Designing an antibody against a Klebsiella phage Gp27 family protein

The target is a phage Gp27 family protein from Klebsiella, possibly just one domain of it: MARTSPIDRLPADIKNQLYKELINTNFTDYDHIYSWLIGKGFNISRSSIHRYSVKHKDEIIGLSYEDRIKKANLRLSALNIASQLYSGEAPNDIKNRAELILKWAFIQ

The starting antibody Fv, with its heavy chain (HC) and light chain (LC) each numbered sequentially: VH: EVQLVESGGGLVQPGGSLRLSCAASGFTISDYQMHWVRQAPGKGLEWVAVVYPKYGVINYADSVKGRFTISADTSKNTAYLQMNSLRAEDTAVYYCSRTDADYDGAMDYWGQGTLVTVSS VL: DIQMTQSPSSLSASVGDRVTITCRASQDIYDSLAWYQQKPGKAPKLLIYSVDTLQSGVPSRFSGSRSGTDFTLTISSLQPEDFATYYCQQGDWSKFVWTFGQGTKVEIK

This is the structural model for those sequences.
Amino acid sequence: MARTSPIDRLPADIKNQLYKELINTNFTDYDHIYSWLIGKGFNISRSSIHRYSVKHKDEIIGLSYEDRIKKANLRLSALNIASQLYSGEAPNDIKNRAELILKWAFIQ
Amino acid sequence: EVQLVESGGGLVQPGGSLRLSCAASGFTISDYQMHWVRQAPGKGLEWVAVVYPKYGVINYADSVKGRFTISADTSKNTAYLQMNSLRAEDTAVYYCSRTDADYDGAMDYWGQGTLVTVSS
Amino acid sequence: DIQMTQSPSSLSASVGDRVTITCRASQDIYDSLAWYQQKPGKAPKLLIYSVDTLQSGVPSRFSGSRSGTDFTLTISSLQPEDFATYYCQQGDWSKFVWTFGQGTKVEIK
């Protein structure tokens, strides 16, 4: 049975801000998150924050159903393009080509 | 290595005062939740107080609120428990302990304890 | 406040026996459950934190588990050095309050 987390019992405004802090730090600064929660009066361990964030990463990123469908369609379009450009390659290789096309399209 | 050394215990009359010290080495106490936990003779463990110096968090068990004050001197890396208006039921061995941020409230290191006896 | 009800208060067992000790929380304490061993005249020693994570240096015969708000410490094969009193403990994530169970004295036959 999956463990429950005290993060699910946080006041909604605190939980929403926790999600923003995880996104803003790209899931890399649990010391900051821990410190911030202590300052709000919540004694939630760094380990518990990390376990929760890993388990709930997609939810934390806040992708709407429409955003998820749009992202999926972009990935399928890239796969279609890769299939045309690299006809004859193995499926996993074509998928990797599609990932590169998608990365290029989002230029960071 | 992490060490916690309590001192300041002794014999005191009811209504009296006593100050306990917990000298820490091997870590910086401001980064940890520092606790006092007591154990009356032949009895179980009872949590007394916490201080988290970095964040200014302090809390007490109901049994000692208003009588005991926990504090920390980060320049001396030492936590204190000021005990006022002592009662016979405060007779116990007093342990200092700490909680790491990763331990879900568990106390990973403990001192040896110091005995406080409140008796007429 | 959260109450921790530990059972049994004492038990006797032989070397090699499987021993279980139970601790019940009065409400959900999530992963904030620890187990301690205390020998006479000594400070408590942390055995298990976060319900089931073994502290460094603790023998693998010790394990922790949970079912809802019931928590269990298991010693798979009791050794003579395991004669001690065992305590469970919770830390309240919302109030900065800690509570210990009443303790279980384990006697080796």

Every structure and binding outcome here comes from computation rather than experiment.

Introducing LC D31E into the binder increases its predicted affinity for the target. In CDR-L1, the original aspartate forms salt bridges with target R3 and R51 and rests against R3. Glutamate keeps both bridges but lies against R51 instead, while HC Q33 loses a hydrogen bond to target Y34. The charge is unchanged, so the benefit probably comes from the extra methylene, which lets the acid settle along R51. This becomes the best design so far.

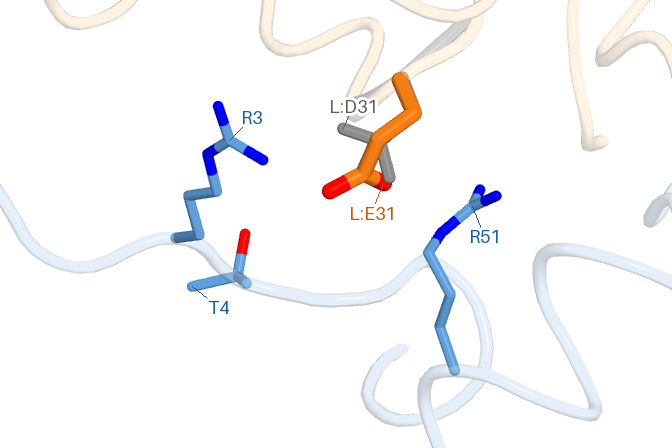
LC D31E with target R3, T4 and R51, showing the old side chain in gray, the new one in orange and the target's residues in blue. Only one of the repeated predictions is pictured each time, with dashes for its possible hydrogen bonds; only those that persist from model to model count as bonds in the text.

Next is HC A101K, in CDR-H3, and the prediction is stronger binding. Alanine touches target Y34 and makes a backbone-to-backbone hydrogen bond with target R46. Lysine preserves both, adds side-chain contact with R46, and reaches target D31 to form a salt bridge. That bridge and the added packing seem to outweigh both the positive charge now sitting near R46 and the loss of LC E31's bridge to target R3. The mutation joins LC D31E in the best design so far.

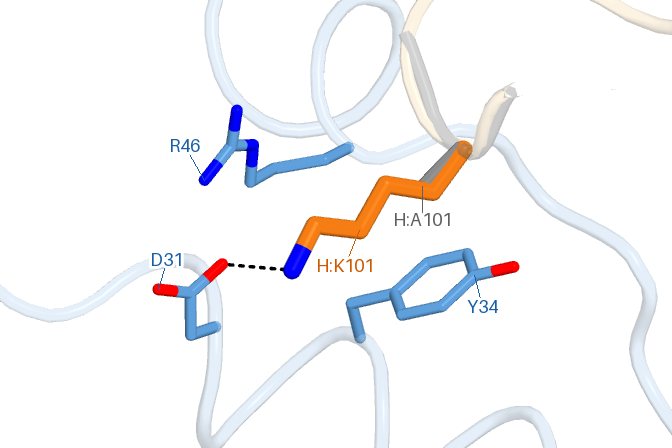
HC A101K with target D31, Y34 and R46.

With HC Y55H, the modelled interaction is about as strong as before. This CDR-H2 tyrosine lies against S35 and I38 on a target helix and hydrogen bonds to S35. Histidine gives up the hydrogen bond but covers the same two residues, which suggests that a ring fitting this surface matters more than the hydroxyl does. With no clear gain, the tyrosine stays.

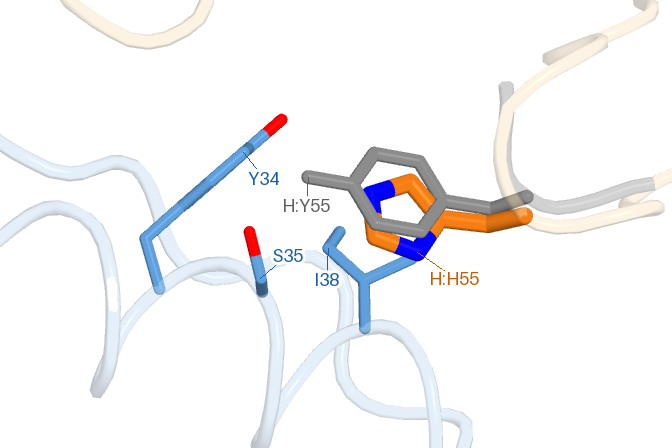
HC Y55H with target Y34, S35 and I38.

Introducing HC K101E sharply decreases predicted affinity. Glutamate still touches target Y34, and it turns the like-charge encounter with target R46 into a salt bridge, which looks attractive on paper. But the bridge to target D31 disappears, along with the backbone hydrogen bond to R46, and neither this residue nor HC D102 packs against R46 any longer. Both alanine and lysine make that backbone bond, so the close seating of the loop may be worth more than another charge pair. Lysine is retained.

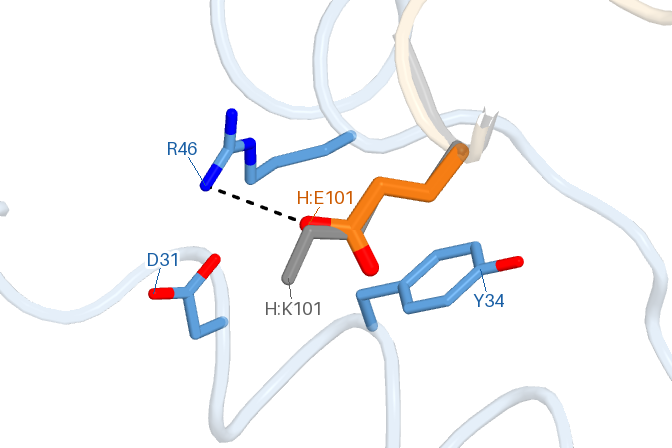
HC K101E with target D31, Y34 and R46.

For HC Q33R, in CDR-H1, the prediction is much weaker binding. In the best design so far, the glutamine hydrogen bonds to target Y34 and N43. With arginine, the complex cannot be modelled reliably, so there are no new contacts to interpret. A longer, charged side chain may simply not fit where the neutral amide sits. The mutation is dropped.

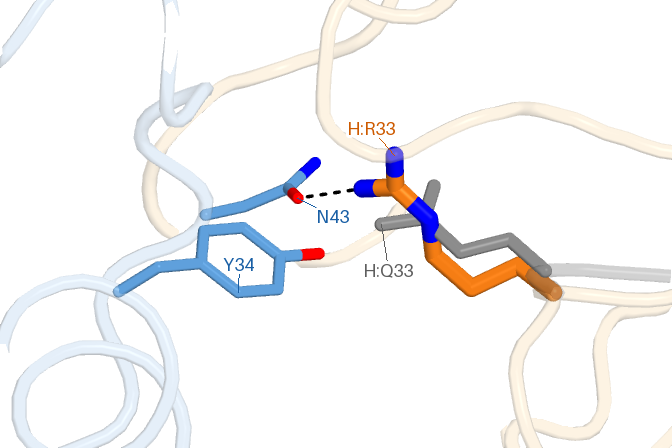
HC Q33R with target Y34 and N43.

With HC Y55W, the predicted interaction weakens. Tryptophan lies against target S35 and I38 as tyrosine does, but without the hydrogen bond to S35, and LC R66 ends up near the like-charged target R3. Histidine lost the same hydrogen bond at no clear cost, so the bulkier ring or that repulsion is the likelier cause. Tyrosine stays.

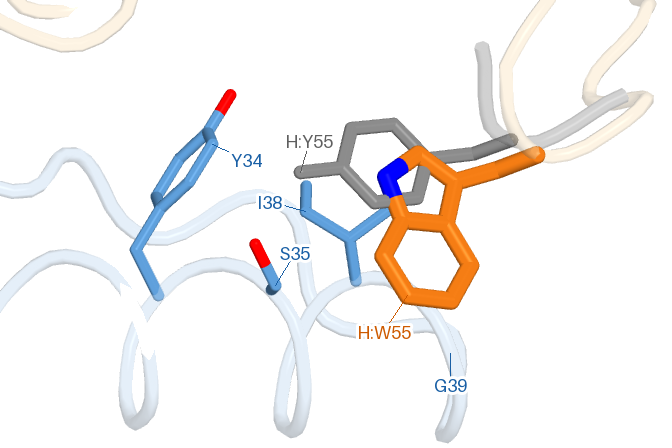
HC Y55W with target Y34, S35, I38 and G39.

Introducing LC Y30I leaves predicted affinity essentially unchanged. The CDR-L1 tyrosine covers T4, S5 and P6 near the target's N-terminus and, in the best design so far, hydrogen bonds to target R9. Isoleucine makes no consistent contact with the target at all. Losing so much at so little cost suggests that these contacts contribute less than their appearance implies. The mutation is not carried forward.

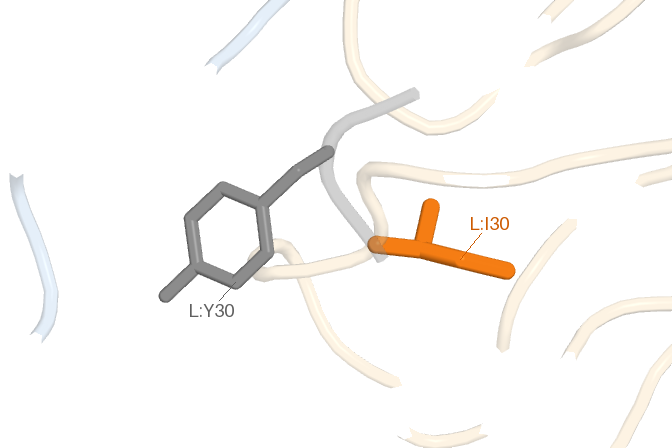
LC Y30I, with the old binder laid onto the new pose and no target residue close enough to be drawn.

The prediction for LC F96I, in CDR-L3, is a large drop in binding. Phenylalanine sits against target I38 and N43, where a helix gives way to a loop. Isoleucine loses I38 and only grazes N43, and LC R66 again comes near target R3. Both side chains are hydrophobic, so the site appears to need the reach and flat face of the ring as well. Phenylalanine is kept.

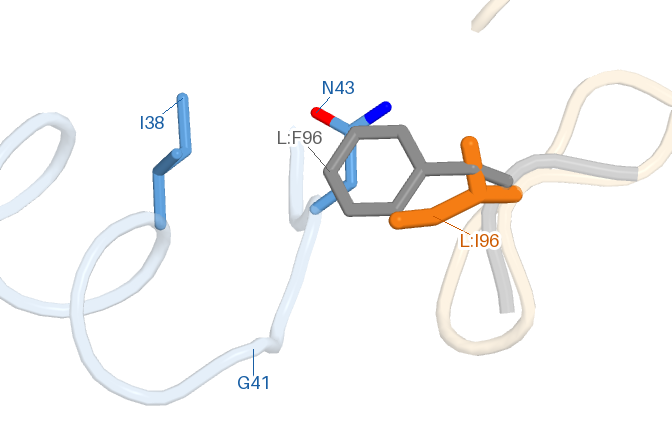
LC F96I with target I38, G41 and N43.

With LC G91A, the modelled interaction is reinforced. This CDR-L3 glycine has no persistent contact with the target, and alanine merely brushes target N43. Elsewhere, HC D104 gains a hydrogen bond to target S47. So faint a touch hardly explains the improvement, and the effect may be indirect: alanine restricts the backbone more than glycine and could steady the loops around it. The best design so far now carries LC D31E/G91A and HC A101K.

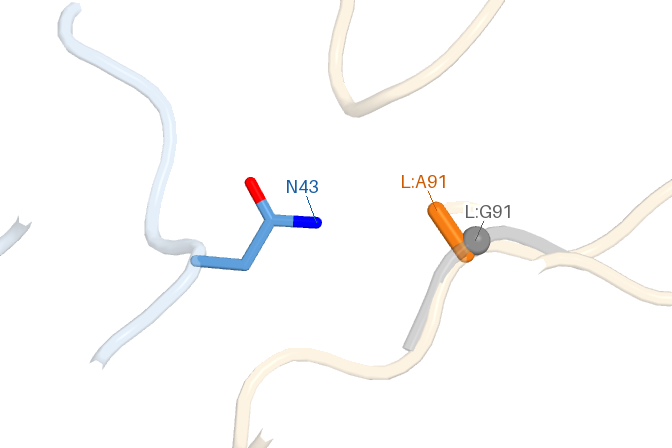
LC G91A with target N43.

Introducing LC F96E greatly decreases predicted affinity. Here the phenylalanine covers target I38, G41 and N43. Glutamate touches and hydrogen bonds to N43 but leaves the other two. Nearby, LC W93 loses its contact with target R9 and its backbone hydrogen bond to N43. As with isoleucine, the contact with I38 goes when the ring goes, and a new polar bond apparently cannot replace it. The mutation is discarded.

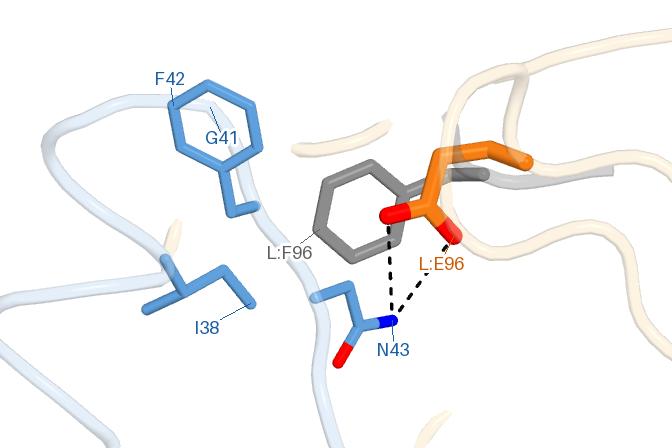
LC F96E with target I38, G41, F42 and N43.

Next comes HC Y55D, which is predicted to reduce binding. In place of tyrosine's packing and hydrogen bond, the short aspartate only skims target S35, I38 and G39. Its neighbors adjust: HC Y52 switches its hydrogen bond from target Y34 to S35, HC Q33 bonds to Y34, and HC V57 meets I38. Farther off, HC D104 loses its bond to target S47 and LC E31 no longer lies against target R51. The reshuffle seems not to make up for the missing ring, and tyrosine stays.

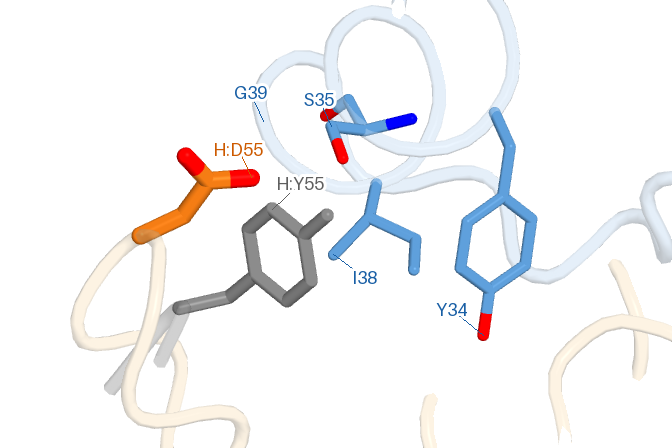
HC Y55D with target Y34, S35, I38 and G39.

With LC Y30Q, the predicted interaction is undermined. Glutamine touches target T4, S5 and P6 just as tyrosine does, and the changes lie elsewhere. LC D28 and D52 gain salt bridges to target R9 and R3, respectively, and LC E31 trades its packing on R51 for R3. Meanwhile, HC Y52 loses contact with target I38, and HC D104 loses its bond to target S47. Since isoleucine was tolerated here in an earlier design, the cost may come from a shift toward the target's N-terminus at the expense of more useful contacts. The mutation is set aside.

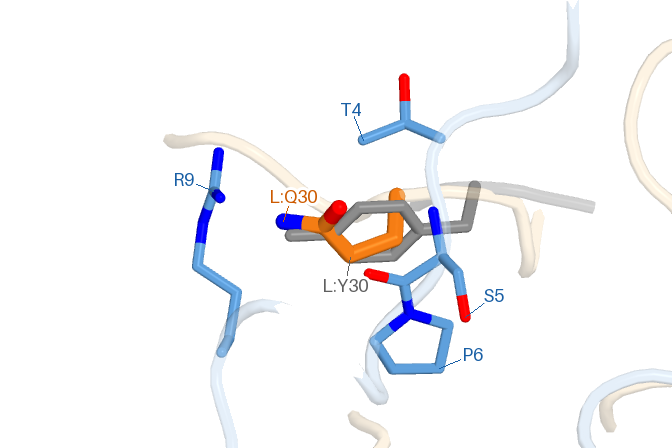
LC Y30Q with target T4, S5, P6 and R9.

Introducing HC Y55K decreases predicted affinity by a wide margin. Lysine lies against target S35 and G39, giving up tyrosine's contact with I38 and hydrogen bond to S35. HC Y52 also loses its bond to target Y34, although HC Q33 picks one up and LC E31 regains its bridge to target R3. Both charges have now fared poorly at this position, and both loosen its contact with I38, which points to a preference for an uncharged ring of moderate size. Tyrosine remains.

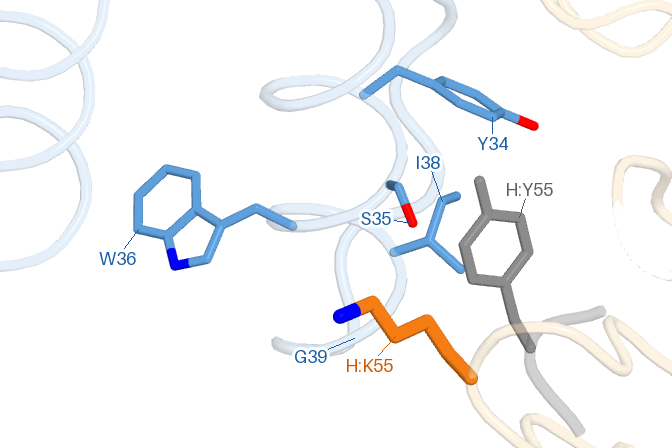
HC Y55K with target Y34, S35, W36, I38 and G39.

For HC Y52N, in CDR-H2, the prediction is far weaker binding. The tyrosine both hydrogen bonds to target Y34 and packs against Y34 and I38. The asparagine design yields no trustworthy binding arrangement, so its contacts are unknown. Asparagine can form hydrogen bonds, but it is probably too short and polar to do the ring's work. It is not adopted.

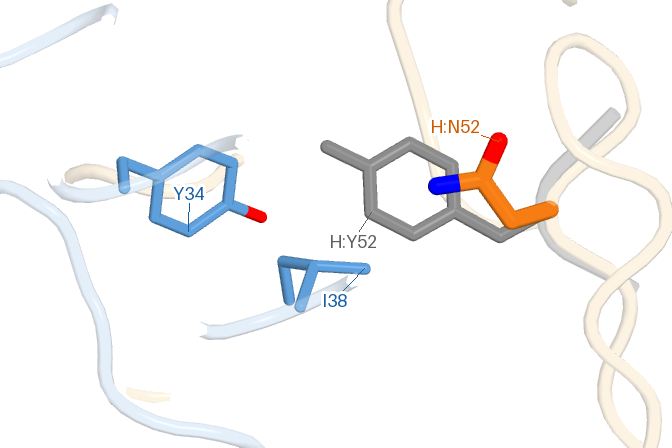
HC Y52N, with the variant laid onto the earlier design's pose beside target Y34 and I38.

With HC D104E, the modelled interaction weakens. In CDR-H3, the aspartate hydrogen bonds to target S45 and S47 and forms a salt bridge with target R51, and glutamate keeps all of these. The difference shows up at LC E31, which loses both its packing and its salt bridge with R51 and pairs with target R3 instead. The two acids share R51, so lengthening one plausibly displaces the other. Aspartate stays.

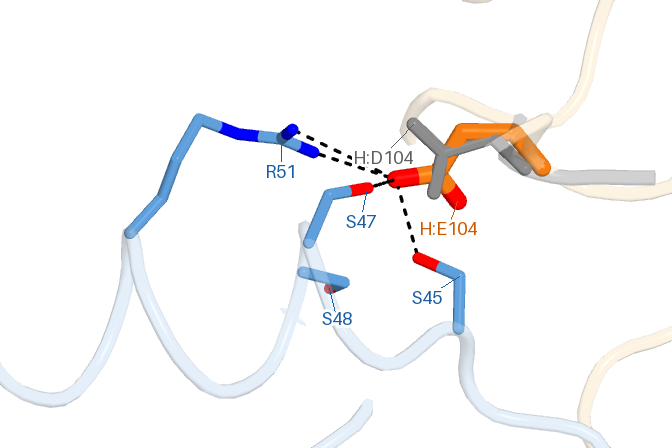
HC D104E with target S45, S47, S48 and R51.

The best design overall combines LC D31E/G91A with HC A101K and is predicted to bind far better than the starting antibody, with a confidently modelled interface.

Its sequence: VH: EVQLVESGGGLVQPGGSLRLSCAASGFTISDYQMHWVRQAPGKGLEWVAVVYPKYGVINYADSVKGRFTISADTSKNTAYLQMNSLRAEDTAVYYCSRTDKDYDGAMDYWGQGTLVTVSS VL: DIQMTQSPSSLSASVGDRVTITCRASQDIYESLAWYQQKPGKAPKLLIYSVDTLQSGVPSRFSGSRSGTDFTLTISSLQPEDFATYYCQQADWSKFVWTFGQGTKVEIK

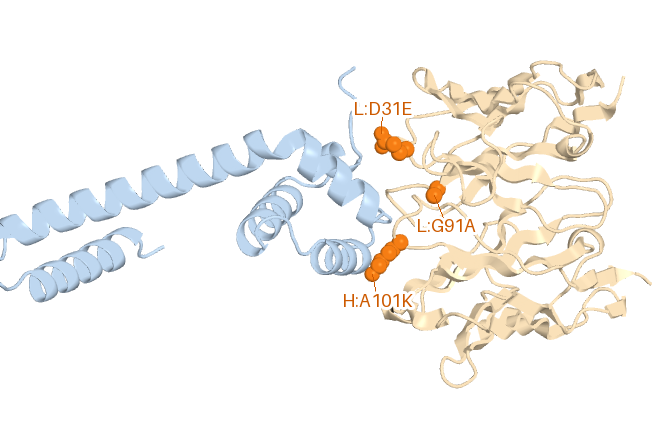
The whole final complex, with the target in pale blue, the binder in pale orange and the side chains that differ from the start as orange spheres.

Against this target, the predictions favor aromatic rings around target Y34, I38 and the loop that follows. HC Y52 and LC F96 lose heavily with every replacement tried. HC position 55 does best with tyrosine or histidine, and less well with tryptophan or either charge. Beside them, HC Q33 offers a neutral amide to target N43, and arginine there is best avoided. LC W93 covers target P6, R9, F42 and I44, though it was never varied.

On the charged side of the site, the predictions favor matching length as well as charge. Lysine at HC 101 reaches target D31 while keeping the backbone bond to target R46, and the untested HC D102 supplies the acid for that arginine. Target R51 is best served by a short aspartate at HC 104 and a longer glutamate at LC 31. Alanine is preferred to glycine at LC 91, while LC 30 tolerates isoleucine but not glutamine. Above all, the predictions argue against gaining a salt bridge or hydrogen bond at the cost of the packing on target I38, R46 or R51.